Designing an antibody against a DUF2635 domain-containing protein

The target is a DUF2635 domain-containing protein from Enterobacteriaceae: MKKHIKPAREGLNVRKPDGLHLSPAGETTTVTAFWLRRQAQGDVVITTIQPATENTLAESRPARLVKEK

The starting antibody Fv, with its heavy and light chains each numbered sequentially: VH: EVQLVESGGGLVQPKGSLKLSCAASGFDFSDYEMNWVRQAPGKGLEWVARIDTKHQDYVTYYADSVKDRFTISRDDSQSMLYLQMNNLKTEDTAMYYCVRDLYDYWGQGTSVTVSS VL: DIQMTQSPASLSASVGETVTITCRASGNIKFLRAWFQQKQGKSPQLLVYNASDLDDGVPSRFSGSGSGTQYSLKINSLQPEDFGSYYCQHDYEDYSTFGGGTKLEIK

Backbone model:
Amino acid sequence: MKKHIKPAREGLNVRKPDGLHLSPAGETTTVTAFWLRRQAQGDVVITTIQPATENTLAESRPARLVKEK
Amino acid sequence: EVQLVESGGGLVQPKGSLKLSCAASGFDFSDYEMNWVRQAPGKGLEWVARIDTKHQDYVTYYADSVKDRFTISRDDSQSMLYLQMNNLKTEDTAMYYCVRDLYDYWGQGTSVTVSS
Amino acid sequence: DIQMTQSPASLSASVGETVTITCRASGNIKFLRAWFQQKQGKSPQLLVYNASDLDDGVPSRFSGSGSGTQYSLKINSLQPEDFGSYYCQHDYEDYSTFGGGTKLEIK
Repeated sequence: MKKHIKPAREGLNVRKPDGLHLSPAGETTTVTAFWLRRQAQGDVVITTIQPATENTLAESRPARLVKEK
Repeated sequence: EVQLVESGGGLVQPKGSLKLSCAASGFDFSDYEMNWVRQAPGKGLEWVARIDTKHQDYVTYYADSVKDRFTISRDDSQSMLYLQMNNLKTEDTAMYYCVRDLYDYWGQGTSVTVSS
Repeated sequence: DIQMTQSPASLSASVGETVTITCRASGNIKFLRAWFQQKQGKSPQLLVYNASDLDDGVPSRFSGSGSGTQYSLKINSLQPEDFGSYYCQHDYEDYSTFGGGTKLEIK
């Protein structure tokens, strides 16, 4: 699942697993246990990508791709 | 698409050894922590072991019930996860699942039976 | 190590009912809280992670909640496909524990 992940506070330097710094504006990446641990520590904020435009239709089963493809 | 396919299960005698494999595809395997979870027949789920990524120094973790008998390992170049099981006991009889990271993807499992 | 006590162990309910399954940890919960569904003969599937976040494709009638040592899975308006076994999980940095399971049967 891809989410938007950014540093929890302005000016906070957060390192990614590859050793590079997480962009201050955040990055769209797959949520992993690493990122959830950083969120639990208060180092990042993980938010759902805001899909208001793409998600205007009623809740639909086709979007339930659910680990099949 | 994400796929995890376990193999290597079978019938083995107590105190025997068995090595399970899991072939991963459809994702960048090296970026994900990997787990083994087992389920005895008619019973609940039991976490067995985890191995972290290369960037976390491949640290391993084990349930107390298998510590010092089981070894989890991975080969990132082949996208393979392994479970070496030594000194097997009847209590180790279960379906063994290969499970990705946040437990968001599970294989179909491979069956291990430890019996005389 | 932390033990997870899941209740009830079994539950009978009719289509259209609302049910709640509860999981209680024996000590400090430090990290991940999750719920899984397992249909007979199938691998488990993630429903809820991080206490209340739904996995992709999980119907909105499922919801997770709770804090501290106790958390719950609620299923509104049960559908025929919801019957099966449910497991809670607490994942620490250095180990993981599953609850004992709840078998949800059609009444």

Every structure here, and every gain, loss or tie in binding, is computed rather than measured.

Design 1. Do heavy Y105N and light L32Y leave the antibody's predicted affinity intact? Result: Yes, it is about the same. Heavy position 105, in CDR-H3, makes no lasting contact with the target as either tyrosine or asparagine. In CDR-L1, the larger ring of light Y32 rests against target L36, which the leucine only grazes, while light D56 loses contact with target M1. These changes may offset each other. The starting antibody remains the working design.

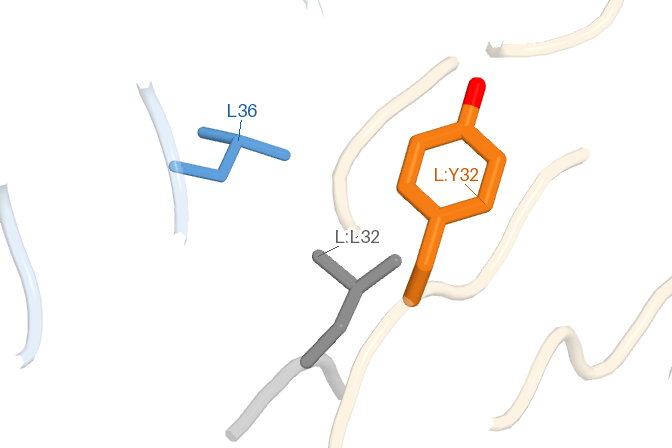
Light L32Y beside target L36, with the old side chain in gray, the new one in orange and the target in blue. The close-ups each come from a single predicted structure, whose polar contacts are dashed; some don't hold up in repeat predictions, and the text doesn't count them.

Design 2. With heavy Y32K and light D56L, is the antibody expected to hold onto the target as well as before? Result: No, it is predicted to hold on less well. In the working design, heavy Y32 in CDR-H1 lies against target T32, and light D56 in CDR-L2 meets target M1. The variant cannot be placed reliably on the target, so its contacts are unknown. Either mutation could be responsible, and neither is kept.

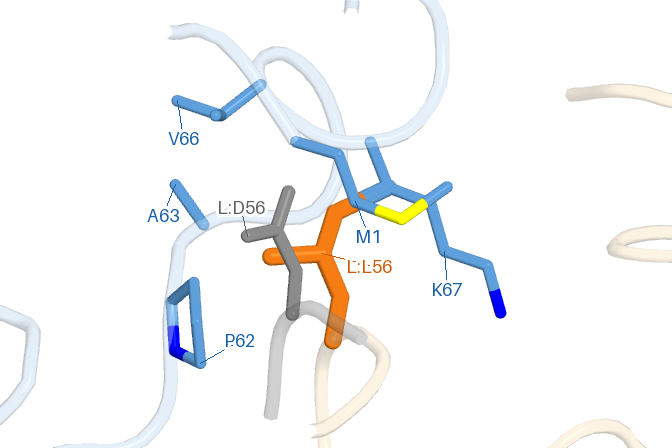
Light D56L with target M1, P62, A63, V66 and K67.

Design 3. After heavy Y32L alone, does predicted binding go down? Result: Yes, it goes down. Leucine keeps a hydrophobic side chain at the position facing target T32, but again no dependable binding arrangement emerges. With both lysine and leucine appearing in poorer designs, a reasonable inference is that this spot prefers tyrosine's flat ring or its hydroxyl. Heavy Y32 stays.

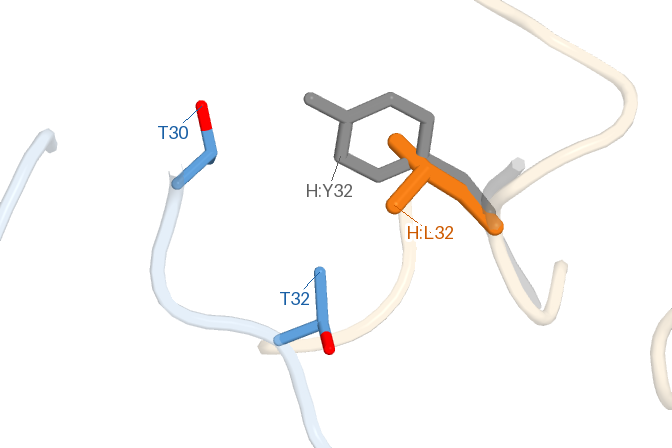
Heavy Y32L laid onto the earlier design's pose, near target T30 and T32.

Design 4. Would the light F31N variant outcompete the working design for the target? Result: Yes, the prediction is that it would. The CDR-L1 phenylalanine lies across target L36, R37 and A40, whereas the smaller, polar asparagine only brushes A40. Next door, light L32 gains contact with target A33, and farther away light D56 lets go of target M1. Removing the bulky ring may let the loop settle more comfortably against this target helix. Light F31N is carried forward.

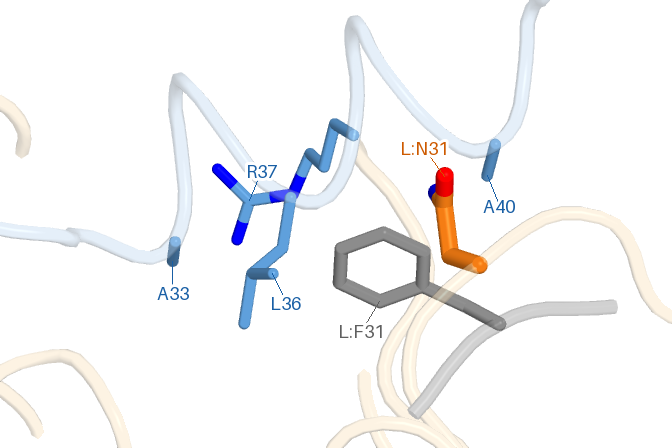
Light F31N with target A33, L36, R37 and A40.

Design 5. Do heavy Q56Y and heavy L102I leave modelled binding better or worse than in the working design? Result: Worse. In CDR-H2, the new tyrosine reaches target P17 and F34, where glutamine only skims F34. In CDR-H3, isoleucine keeps leucine's contacts with target T32 and A33 but loses V31 and L36. Isoleucine branches closer to the backbone and may fit awkwardly here, though the two effects cannot be separated. Both mutations are dropped.

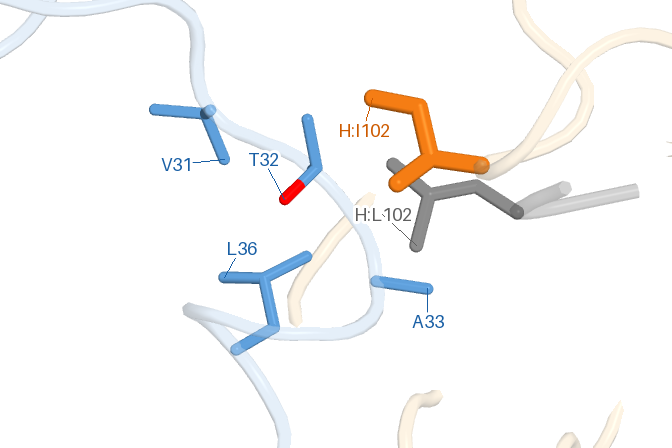
Heavy L102I with target V31, T32, A33 and L36.

Design 6. Would swapping the working design for the variant with heavy L102G and light D55A improve our hit? Result: Yes, a large predicted improvement. Heavy L102 presses against target V31, T32, A33 and L36, while glycine makes only glancing contact with M1, V31, T32 and A33. In CDR-L2, light D55A gives up a salt bridge to target K67. The antibody shifts: heavy T53 gains a hydrogen bond to the backbone of target P17, and heavy D31 comes up against the like-charged target D18. Heavy H55 loses its packing with target P17, as does light L32 with target A33. Removing the leucine plausibly allows a better overall seating, but neither mutation is tested alone. Both enter the working design.

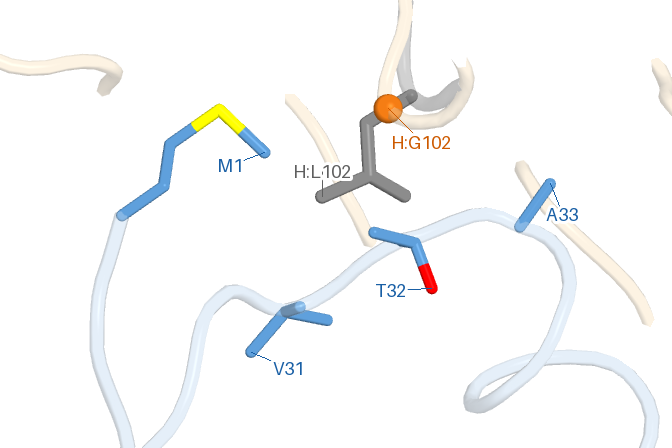
Heavy L102G, with the old binder laid onto the new pose, near target M1, V31, T32 and A33.

Design 7. Do heavy D31Y and light D91E leave predicted affinity unchanged? Result: No, it increases. In CDR-H1, heavy D31 holds a negative charge close to target D18, whereas the neutral tyrosine lies along target K16, P17 and D18. In CDR-L3, the longer light E91 keeps the salt bridge to target R37 but loses contact with A33. Light N31 picks up target L36, and heavy T53 loses its packing with target P17 while keeping the hydrogen bond. Trading repulsion for a broad ring contact is a likely explanation, although the glutamate may contribute. Both mutations are carried forward.

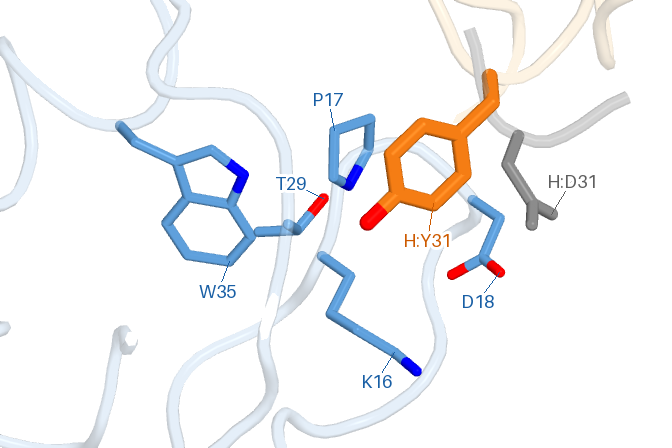
Heavy D31Y with target K16, P17, D18, T29 and W35.

Design 8. Is the heavy G102R variant expected to hold onto the target as well as before? Result: No, its predicted hold is far weaker. Glycine sits just within reach of target M1, V31, T32 and A33. With arginine there, the antibody has no trustworthy placement. A long, charged side chain probably cannot fit where the loop passes so near the target. The working design keeps its glycine.

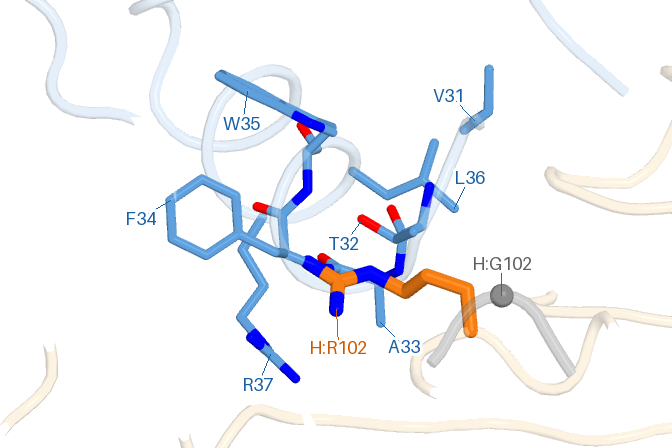
Heavy G102R laid onto the earlier design's pose, beside target V31 through R37.

Design 9. After the heavy D101N mutation, does modelled binding fall? Result: Yes, it falls sharply. This CDR-H3 aspartate nestles against target T32 and A33, hydrogen bonding to T32 and to the backbone of A33 and F34. That is the start of a helix, where exposed backbone NH groups welcome a negative charge. Asparagine is similar in size but neutral, with a donor in place of one acceptor oxygen. Its complex is too uncertain to read, but the loss suggests that the carboxylate matters. Heavy D101 stays.

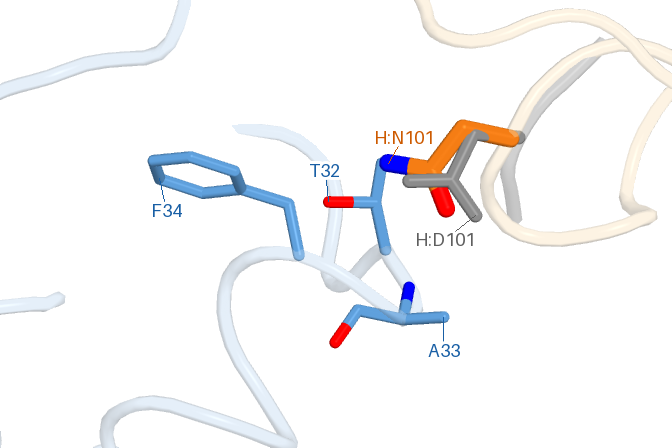
Heavy D101N laid onto the earlier design's pose, with target T32, A33 and F34.

Design 10. Would a variant with heavy Y31F and light Y49V outcompete the working design? Result: No, it is predicted to lose by a wide margin. Heavy Y31F removes the hydroxyl from the ring lying along target K16, P17 and D18. Light Y49V shrinks a framework residue that covers target M1, K3 and V31. The variant finds no convincing position on the target. Losing a whole ring is the larger chemical change, but either mutation could be to blame, and neither is kept.

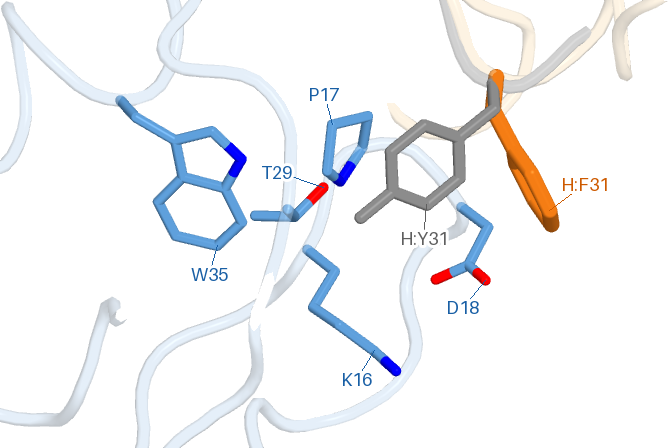
Heavy Y31F laid onto the earlier design's pose, with target K16, P17, D18, T29 and W35.

Design 11. Does light N50T leave predicted binding better or worse than in the working design? Result: Worse. Asparagine and threonine both touch target L36 from this CDR-L2 position. Elsewhere, light D53 loses its packing against target K3, and light E93 gains contact with target R37. That exchange does not clearly explain the drop. Light N50 is retained.

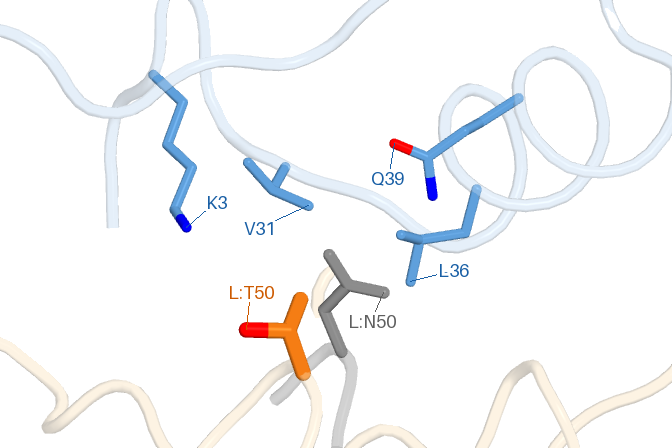
Light N50T with target K3, V31, L36 and Q39.

Design 12. Would swapping the working design for the heavy D101G variant improve our hit? Result: No, a large predicted setback. Glycine barely reaches target T32, and the aspartate's hydrogen bonds to T32 and the backbone of A33 and F34 are gone. Together with the asparagine result, this points to heavy D101 as an anchor at the start of the target helix. The mutation is dropped.

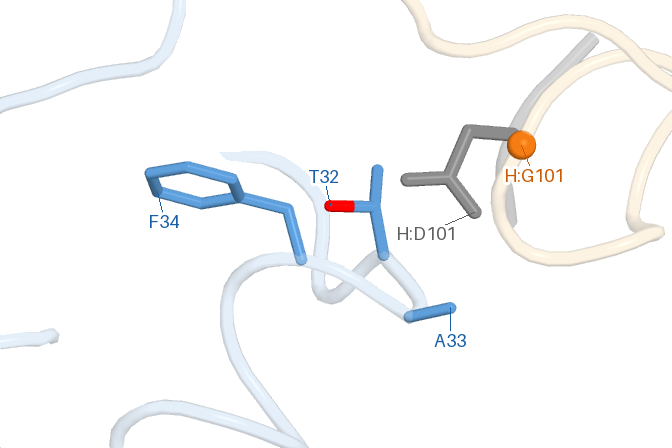
Heavy D101G with target T32, A33 and F34.

Design 13. Do heavy G102S and light K30S leave predicted affinity intact? Result: No, it drops steeply. Heavy S102 sits against target T32, which glycine only grazes, and light S30 in CDR-L1 loses the lysine's faint contact with target A40. Light L32 and E93 both gain contact with target R37, E93 forming a salt bridge, while light N31 loses target L36. Even serine may be too large at heavy position 102, though the second mutation leaves this uncertain. Neither is carried forward.

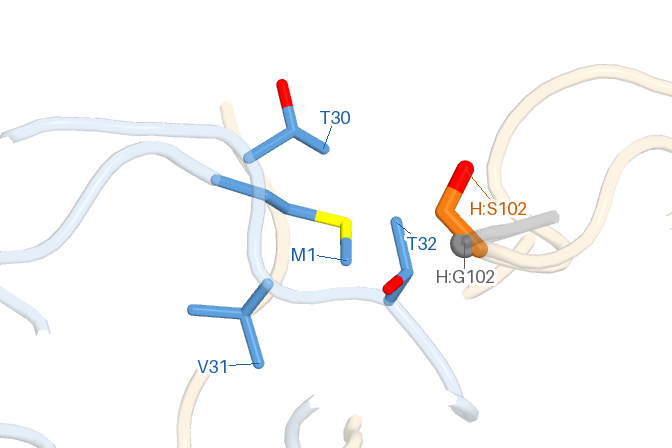
Heavy G102S with target M1, T30, V31 and T32.

Design 14. Does the light N31Q variant still hold onto the target as well in the prediction? Result: No, its modelled hold is much weaker. Asparagine rests against target L36 and R37, but glutamine, one methylene longer, makes no stable contact. The antibody shifts, and heavy H55 loses its hydrogen bond to the backbone of target D18. Since asparagine also outperforms phenylalanine in an earlier design, this position seems to suit a compact side chain. Light N31 stays.

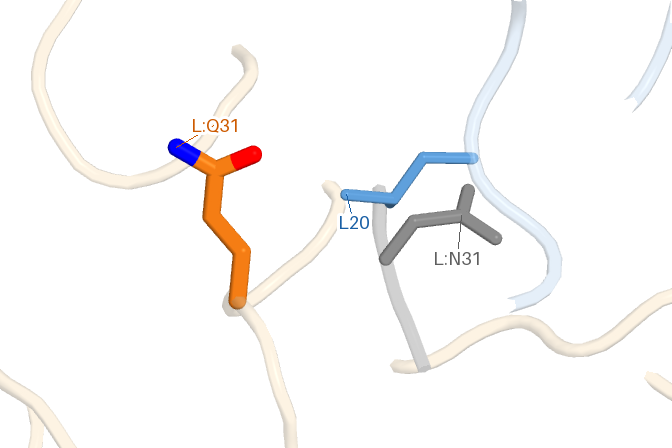
Light N31Q, with the old binder laid onto the new pose and target L20 shown.

Design 15. After heavy G102L and light R33L, does predicted binding go down? Result: Yes, a long way. The restored leucine again meets target V31, T32, A33 and L36, while light position 33 in CDR-L1 has no consistent target contact before or after. The antibody moves, gaining contacts with target P17, A40 and M1 through heavy H55, light L32 and light D56, respectively. However, heavy T53 loses its hydrogen bond to target P17, and heavy Y31 and D101 lose packing with target D18 and A33. This partly reverses design 6 and suggests that leucine acts as a wedge, although light R33L could have an indirect effect. Both are dropped.

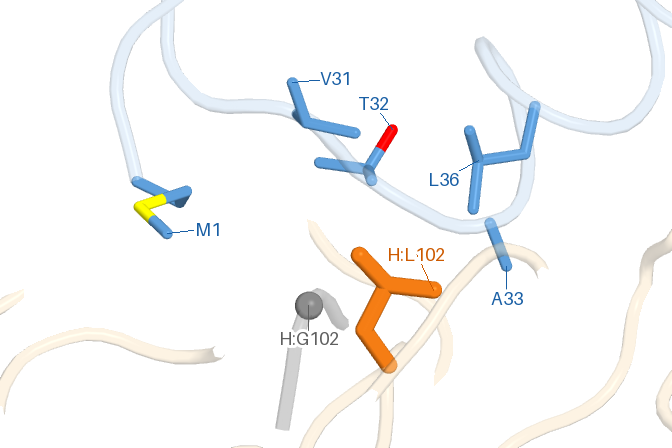
Heavy G102L with target M1, V31, T32, A33 and L36.

Design 16. Would a variant with light Y49Q and light N50L outcompete the working design? Result: No, it is predicted to lose heavily. Light Q49 still touches target M1 and hydrogen bonds to the backbone of V31, but lacks the tyrosine's packing against K3 and V31. Light L50 meets target L36, as asparagine does. The antibody shifts, separating heavy Y31 from target P17, heavy Y32 from target T32 and heavy D104 from target M1. As in design 10, losing the light Y49 ring is a plausible but unproven cause. Neither mutation is kept.

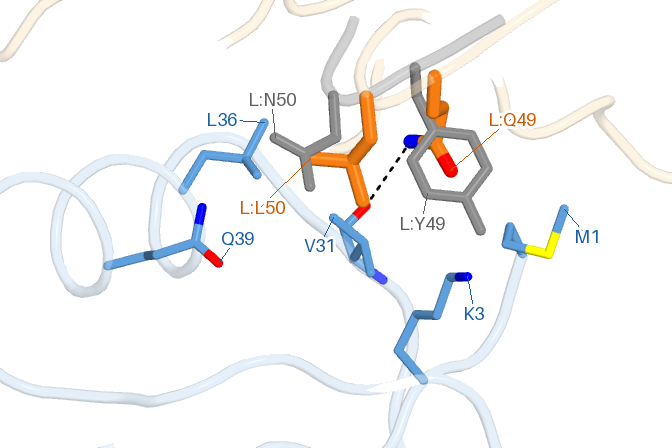
Light Y49Q and N50L with target M1, K3, V31, L36 and Q39.

The best overall is design 7, which is predicted to bind far better than the starting antibody. It carries heavy D31Y and L102G with light F31N, D55A and D91E.

Its sequence: VH: EVQLVESGGGLVQPKGSLKLSCAASGFDFSYYEMNWVRQAPGKGLEWVARIDTKHQDYVTYYADSVKDRFTISRDDSQSMLYLQMNNLKTEDTAMYYCVRDGYDYWGQGTSVTVSS VL: DIQMTQSPASLSASVGETVTITCRASGNIKNLRAWFQQKQGKSPQLLVYNASDLADGVPSRFSGSGSGTQYSLKINSLQPEDFGSYYCQHEYEDYSTFGGGTKLEIK

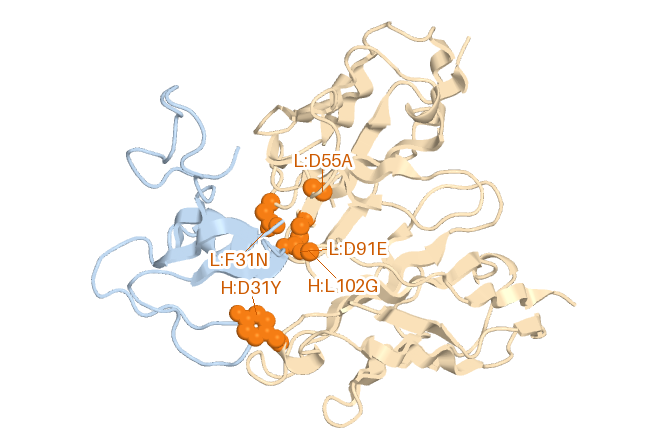
The whole final complex, with the target in pale blue, the binder in pale orange and side chains that differ from the start as orange spheres.

So what does this target want from a binder? The predictions favor an aspartate at heavy 101, hydrogen bonding with target T32, A33 and F34 where the helix begins, followed by a glycine at heavy 102 that appears to leave room for a close fit. Along that helix, they favor asparagines at light 31 and 50 against target L36. In the final model, target R37 forms salt bridges with the acidic heavy E33, light E91 and light D94.

Around this center, the favored designs use tyrosines: heavy Y31 on the target's K16 to D18 loop, heavy Y32 on target T32, and light Y49 over target M1, K3 and V31. Heavy T53 and H55 add hydrogen bonds to that loop's backbone, and light D53 pairs with target K3.

The predictions argue against neutralizing heavy D101, adding bulk at heavy 102 or light 31, and replacing heavy Y32. With less certainty, because the mutations come in pairs, they also discourage replacing the other two tyrosines or placing an acid beside target D18. More contact at one position is no guarantee of progress: here, a smaller side chain can belong to the better predicted fit.